Researcher: The target is a bacterial FAS1-like dehydratase domain-containing protein, and the binder is an 84-residue minibinder.

Target sequence: MSESEDETLVTQDMIDRQGVWGGERTSPPIAESDIRKWAIATYWPEKPPAIYWDAEYAAGTKHGGIIAPSDFNPFAWPVDRPTRPAAANTGQGGRGRTGLNGGQTDTYGVPMRADDVIRSRSRLKEWNERQGRMGLMLYTFTETEWTNQNDEMVRTRISTGIRY

Starting design: GEGDSGEPFTITRPGWPAFIPDGLSDEALAILDSLRTPDEFSETMVLEILELIETDPDSRLLRDLAQVKRAYMAEVRRRIALAQ

Predicted starting complex, target first:
């Protein structure tokens, strides 16, 4: 097949789990006050748009009620407080040991609302390995899907990871 | 307009840390250096800002963190507007 047997950063675990959904999480019902607090923090010190905190105003919109901002994370405020990660310096101890965030592309569907329950699942969708100037670079593409209690798409995210 | 509102739309979120302003305090920089993803940035920054609003609302740290969060979200909102 190939006359060269170059090294690869692709692991057997990646091959085995490609396309396989996992990492399922279910949010608590979204609290209206969490939506309000999120809006306060992300607009601080400006007053947030009324759609995020004023139920009477929101009832008169096409949404019929308060919605969450598109960047709202229903999995915030975990019961087990996360520890801040150490500074990201994994070193250059070997090929493929440096991991970087290559960005993300979000597709938004229906908005999140108070009382919604969001389900999340993720899969390694694909990868692309290429030779760069400084050696092999592995780009991974992870798909994360959020749906609500009515099985409507809320957000699909493709996250790009980079290893080299 | 409001015609086909409700259609899915797609954006690429801004890269971290491309929107860190100059002139931040060392304390703010230390917090930002501990974050690695836009999700960690958003979650951690919201929690820190809410805590500071209650405990030290006039702090340099609150101003710095809020400035960074606003700059990031302004770019996200700009991309959303362009996608619709």

How does the binder sit?

Modeller: The structures and binding effects here all come from computation, not measurement. The binder's strand, Phe9 to Arg13, pairs backbone to backbone with the target strand from Gln104 to Tyr108. Its second helix lays Val46, Leu47, Ile49 and Leu50 against a largely nonpolar target surface that includes Trp38, Ala41 and Trp77. Its third helix covers target residues Thr42 to Pro45.

Researcher: Does binding survive S42W in the binder intact?

Modeller: No, it is predicted to weaken. Binder Ser42, in the second helix, rests against target Trp38. Tryptophan keeps that contact, but binder Arg77 loses its hydrogen bond to target Tyr43. The large ring may disturb how the helices settle. The starting design remains the running best.

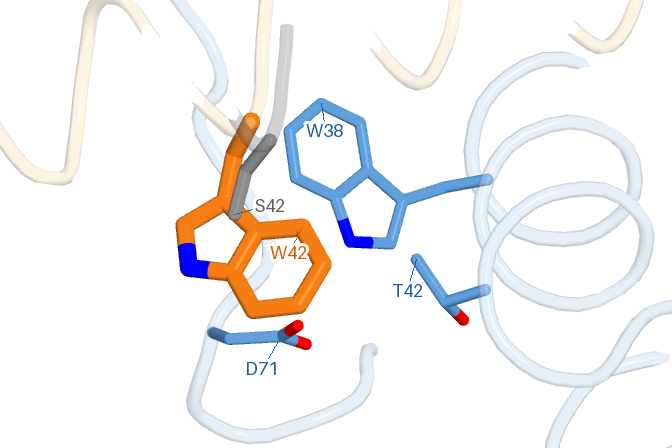
S42W is shown with the old side chain in gray, the new one in orange, and target Trp38, Thr42 and Asp71 in blue. Throughout, dashed lines are the polar contacts of just the one model drawn; the text goes by what most predictions agree on, which may be fewer bonds.

Researcher: Would the F9V mutant be a stronger or a weaker candidate for binding?

Modeller: Stronger, the prediction suggests. Binder Phe9 makes a backbone hydrogen bond with target Tyr108 and also packs against it, while valine keeps only the bond. Its branched side chain favors strand geometry, which may outweigh the lost packing. F9V is carried forward in the running best.

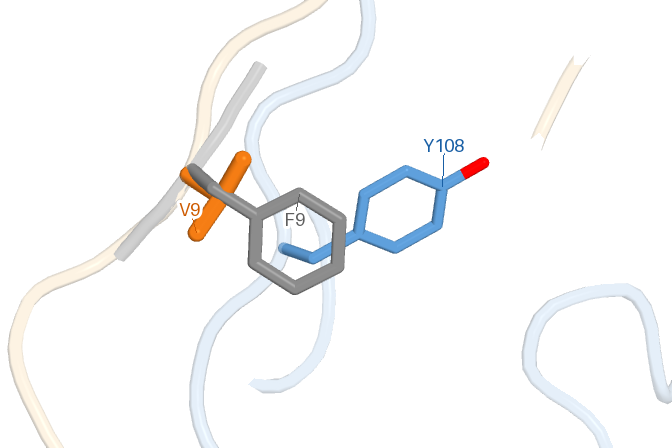
F9V is shown beside target Tyr108.

Researcher: Does T37Q make this a better binder?

Modeller: No, it is predicted to be no different. Binder Thr37, in a loop, only grazes target Asn101, and glutamine finds no lasting partner. Binder Pro38 and Glu43 gain contacts with target Asn101 and Asn73 respectively, while binder Asp39 loses its salt bridge to target Arg157. These changes may cancel, and the mutation is left out.

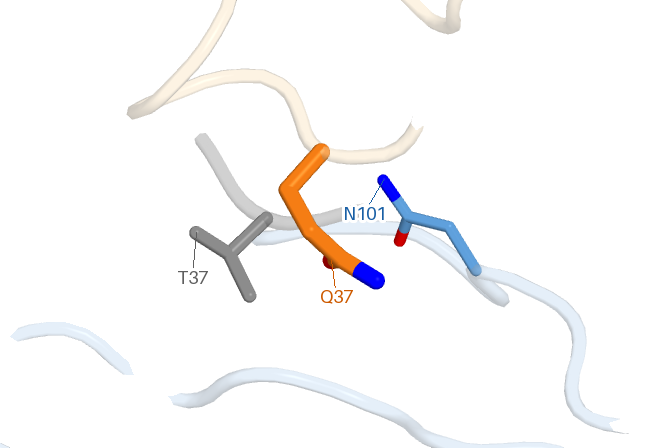
T37Q is shown near target Asn101.

Researcher: Does I11V make the binder stick better?

Modeller: No, modelled binding is far worse, so Ile11 stays. Both versions of this strand residue hydrogen-bond to the backbone of target Asp106 and lean on target Tyr108, and the mutant even gains contacts elsewhere. Valine is one carbon smaller, but the contacts do not explain so large a drop.

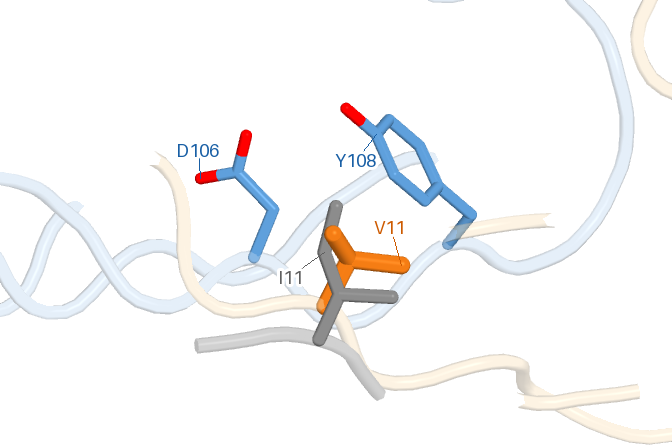
I11V is shown with target Asp106 and Tyr108.

Researcher: Is I49K expected to increase affinity?

Modeller: No, a large decrease is expected. Binder Ile49, in the second helix, sits against target Ala41, whereas the lysine mutant cannot be placed reliably on the target. With no new contacts to read, I can only infer that burying a charge on this nonpolar patch is costly. Ile49 stays.

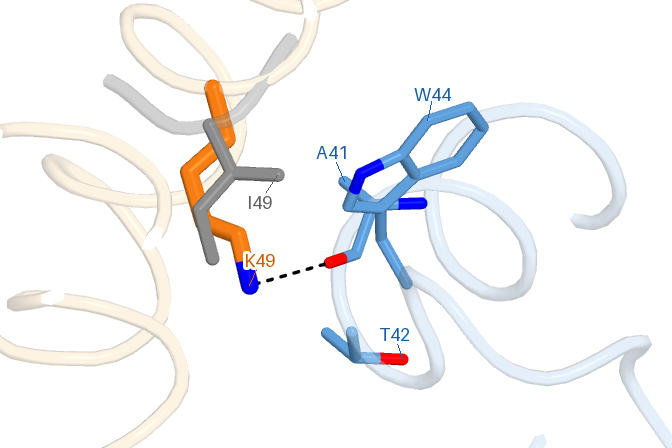
I49K is shown with target Ala41, Thr42 and Trp44.

Researcher: Does binding survive E43T intact?

Modeller: Yes, and it is predicted to improve. In the running best, binder Glu43 of the second helix lies against target Ala76. Threonine keeps that contact and hydrogen-bonds to target Asn73, as glutamate does only in some designs. Binder Ser42 and Tyr72 also come against target Asp71, the serine with a hydrogen bond. The shorter, neutral side chain may seat the helix better. E43T joins F9V in the running best.

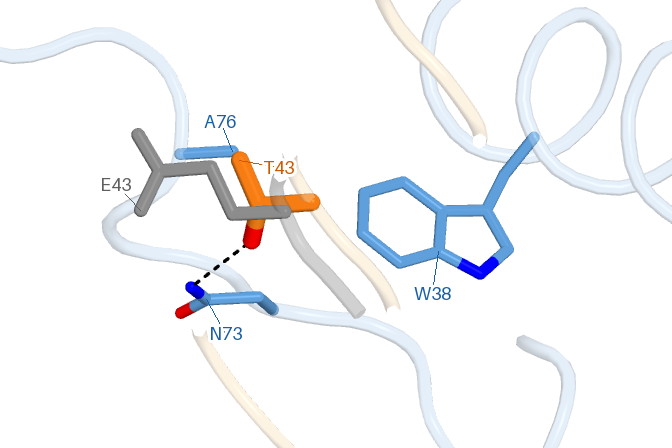
E43T is shown with target Trp38, Asn73 and Ala76.

Researcher: Would the K69Y mutant be a stronger or a weaker candidate?

Modeller: Weaker, by prediction. Binder Lys69, in the third helix, hydrogen-bonds to target Thr42 and forms a salt bridge with target Asp71. Tyrosine touches both and hydrogen-bonds to the aspartate, but gives up the charge pairing and the bond to the threonine. Binder Ser42 also loses its hold on target Asp71. A positive charge seems to suit this spot, and Lys69 stays.

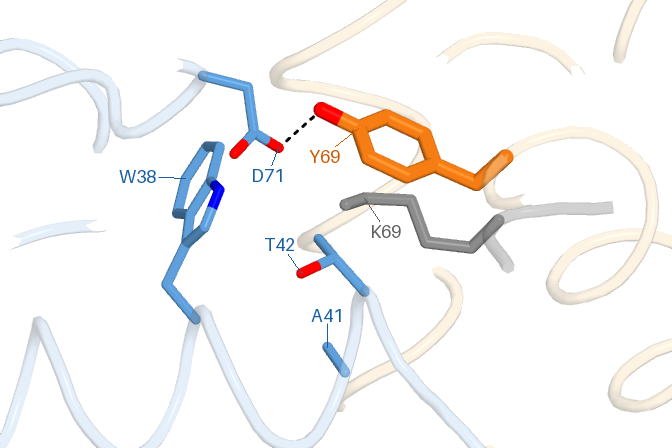
K69Y is shown with target Trp38, Ala41, Thr42 and Asp71.

Researcher: Does I80T make a better binder?

Modeller: No, computed binding is about the same. Binder Ile80, late in the third helix, meets target Tyr108, while threonine makes no stable contact. Binder Thr12 and Tyr72 also lose contacts, so these interactions appear dispensable here. The running best is unchanged.

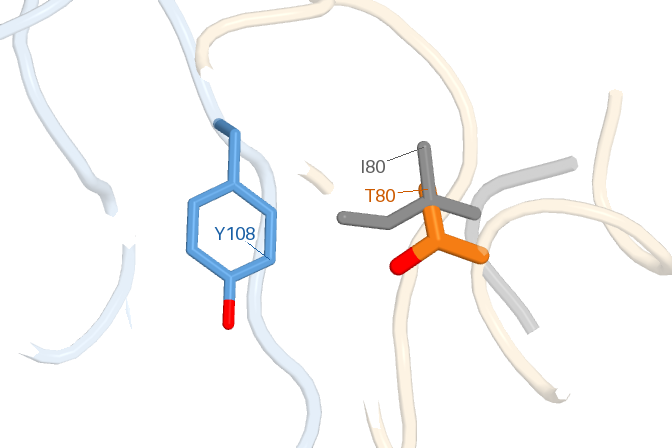
I80T is shown near target Tyr108.

Researcher: Does M73N help the binder stick?

Modeller: No, predicted binding stays roughly where it is. Binder Met73, in the third helix, packs against target Thr42 and Asp71. Asparagine keeps the former and trades the latter for a hydrogen bond to target Tyr43, apparently an even exchange. Met73 is retained.

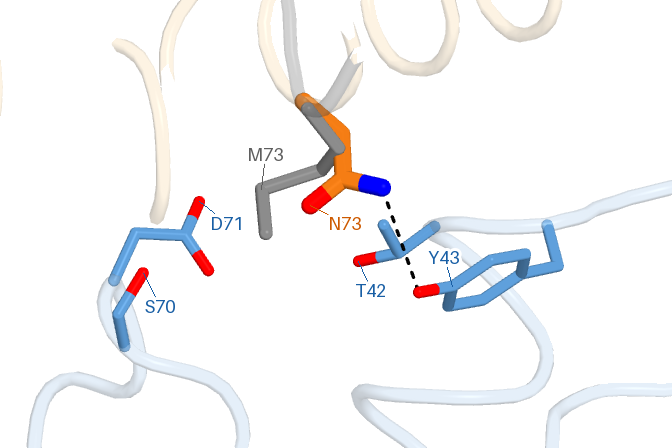
M73N is shown with target Thr42, Tyr43, Ser70 and Asp71.

Researcher: Is D4I expected to raise affinity?

Modeller: No change is expected. Binder Asp4, in the N-terminal loop, brushes target Lys62, and isoleucine instead skims target His63, Gly109 and Pro111. Such glancing contacts probably contribute little, and the mutation is not kept.

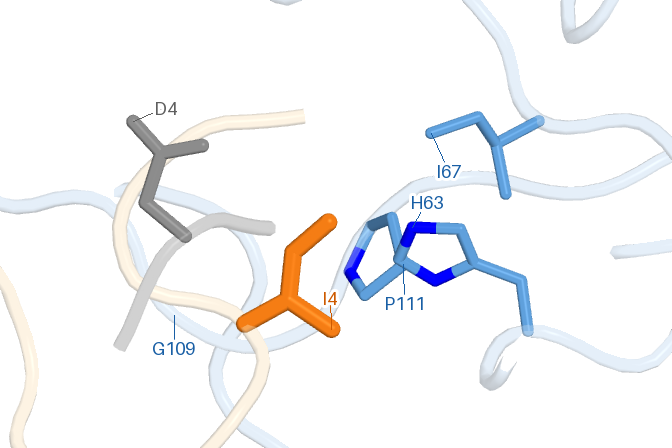
D4I is shown near target His63, Ile67, Gly109 and Pro111, with the old binder laid onto the new pose.

Researcher: Does binding survive E2T?

Modeller: Yes, intact, according to the prediction. Binder Glu2, in the same loop, has no settled contact, and threonine only just reaches target Gly109. This end of the chain seems peripheral, and the running best keeps Glu2.

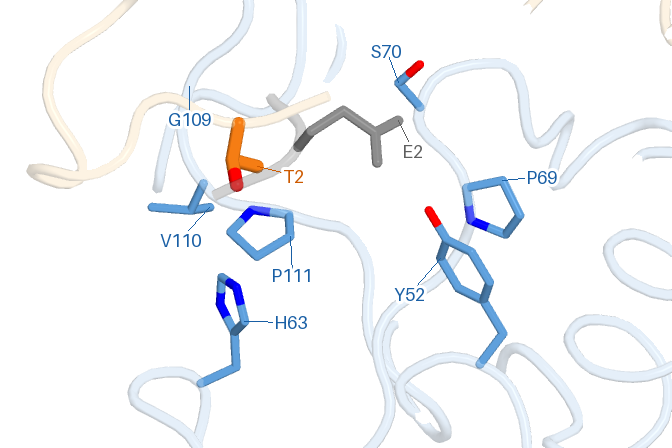
E2T is shown with target residues including His63, Gly109, Val110 and Pro111.

Researcher: Would R70V give a stronger or a weaker candidate?

Modeller: Weaker, as modelled. Binder Arg70 reaches from the third helix to lie against target Tyr43 and hydrogen-bond to the backbone of target Trp44. Valine makes only faint contact with target Thr42 and Trp44, and binder Ser42 and Tyr72 lose packing too. Arginine's length and hydrogen-bonding tip probably matter, and it stays.

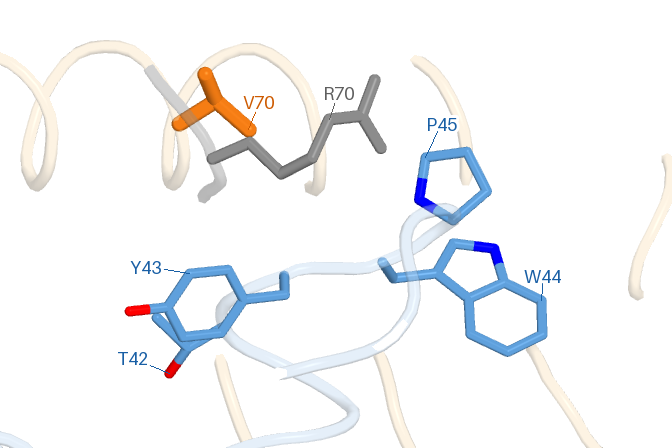
R70V is shown with target Thr42, Tyr43, Trp44 and Pro45.

Researcher: Does V9R make this a better binder?

Modeller: No, it is predicted to be equivalent. Arginine keeps the backbone hydrogen bond that binder Val9 makes with target Tyr108, while contacts elsewhere come and go. That fits a position acting mainly through its backbone, and shows that a valine-like shape is not required. Val9 stays.

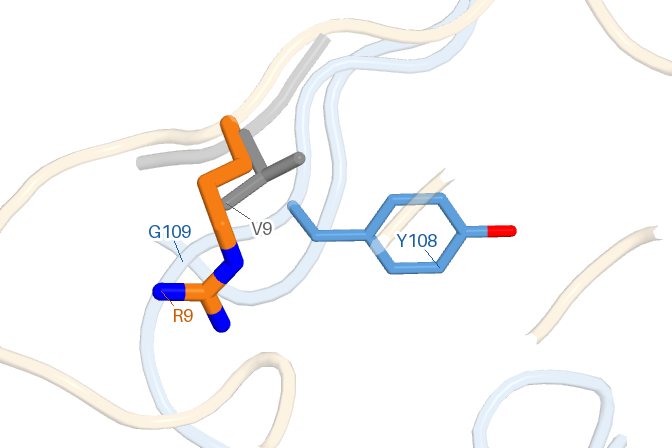
V9R is shown with target Tyr108 and Gly109.

Researcher: Does I11N make the binder stick better?

Modeller: No, computed binding stays about level. Asparagine loses the backbone bond to target Asp106 and the packing against target Tyr108. The pose shifts: binder Val9, Thr10 and Thr12 lose their hydrogen bonds to the target strand, while binder Met73 picks up target Pro69 and Ser70. The altered pose may compensate, though the contacts leave it unclear why valine fares so much worse than asparagine. Ile11 stays.

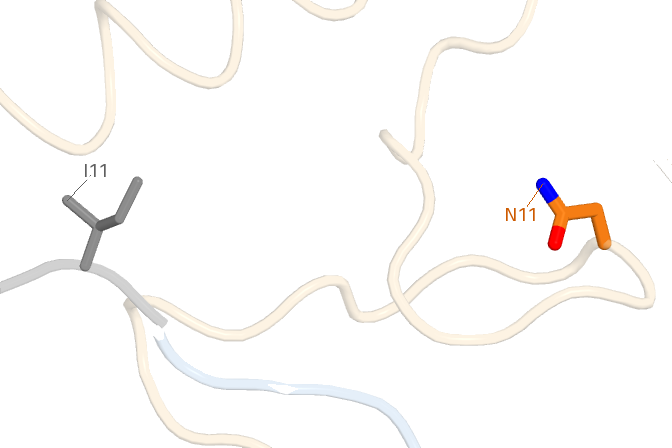
I11N is shown with the old binder laid onto the new pose and no target residue near enough to draw.

Researcher: Is R13I expected to increase affinity?

Modeller: Yes, an increase is expected. Binder Arg13, on the strand, forms a salt bridge with target Asp106 but lies near the like charge of target Arg157. Isoleucine keeps the backbone bond to target Gln104 and packs against that residue. Binder Pro8 gains contact with target Met153, and binder Arg36 moves from target Asn101 to Gly99. Better packing and less repulsion plausibly outweigh the lost salt bridge. R13I enters the running best.

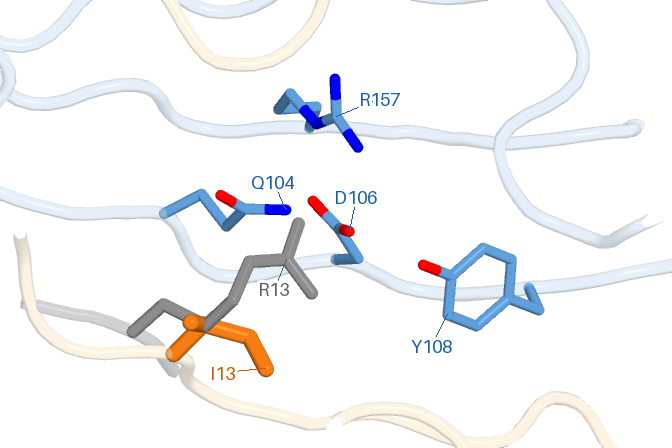
R13I is shown with target Gln104, Asp106, Tyr108 and Arg157.

Researcher: Does binding survive V9D intact?

Modeller: No, it weakens in the prediction. The backbone bond to target Tyr108 persists, but binder Pro8, Pro38 and Tyr72 lose their packing against target Met153, Asn101 and Asp71 respectively. Aspartate suits strands less well than valine, arginine or phenylalanine, which may unsettle the pairing. Val9 stays.

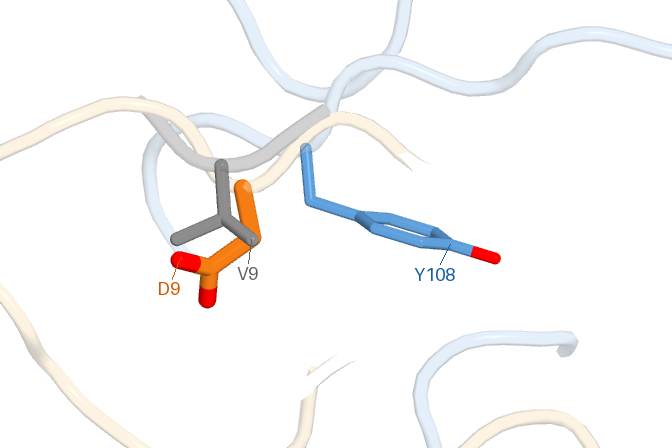
V9D is shown beside target Tyr108.

Researcher: Which design comes out best overall?

Modeller: The F9V/E43T/R13I mutant. It is predicted to bind far better than the starting design, and its interface is modelled with confidence.

Final design: GEGDSGEPVTITIPGWPAFIPDGLSDEALAILDSLRTPDEFSTTMVLEILELIETDPDSRLLRDLAQVKRAYMAEVRRRIALAQ

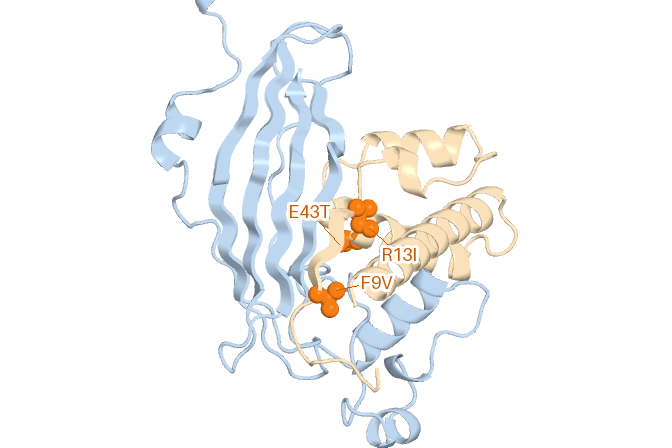
The whole final complex is shown with the target in pale blue, the binder in pale orange, and the side chains changed by F9V/E43T/R13I as orange spheres.

Researcher: What does this target want from a binder?

Modeller: The predictions favor a strand paired along target Gln104 to Tyr108. Binder position 9 does well with valine or arginine, and position 13 prefers isoleucine to arginine near target Arg157. Isoleucine at binder position 11 supports this pairing, which asparagine gives up for no gain.

In the second helix, they favor nonpolar side chains such as binder Ile49 over the patch around target Ala41, a small serine at binder position 42, and threonine at 43 facing target Asn73. In the third, they favor the long, positive binder Lys69 and Arg70, which reach target Asp71 and the backbone of target Trp44 respectively. Binder positions 2, 4, 37, 73 and 80 tolerate the mutations tried.

The binder changes they disfavor are aspartate or phenylalanine at 9, a bulky ring at 42, glutamate at 43, tyrosine at 69, a short side chain at 70 and, most strongly, valine at 11 or lysine at 49.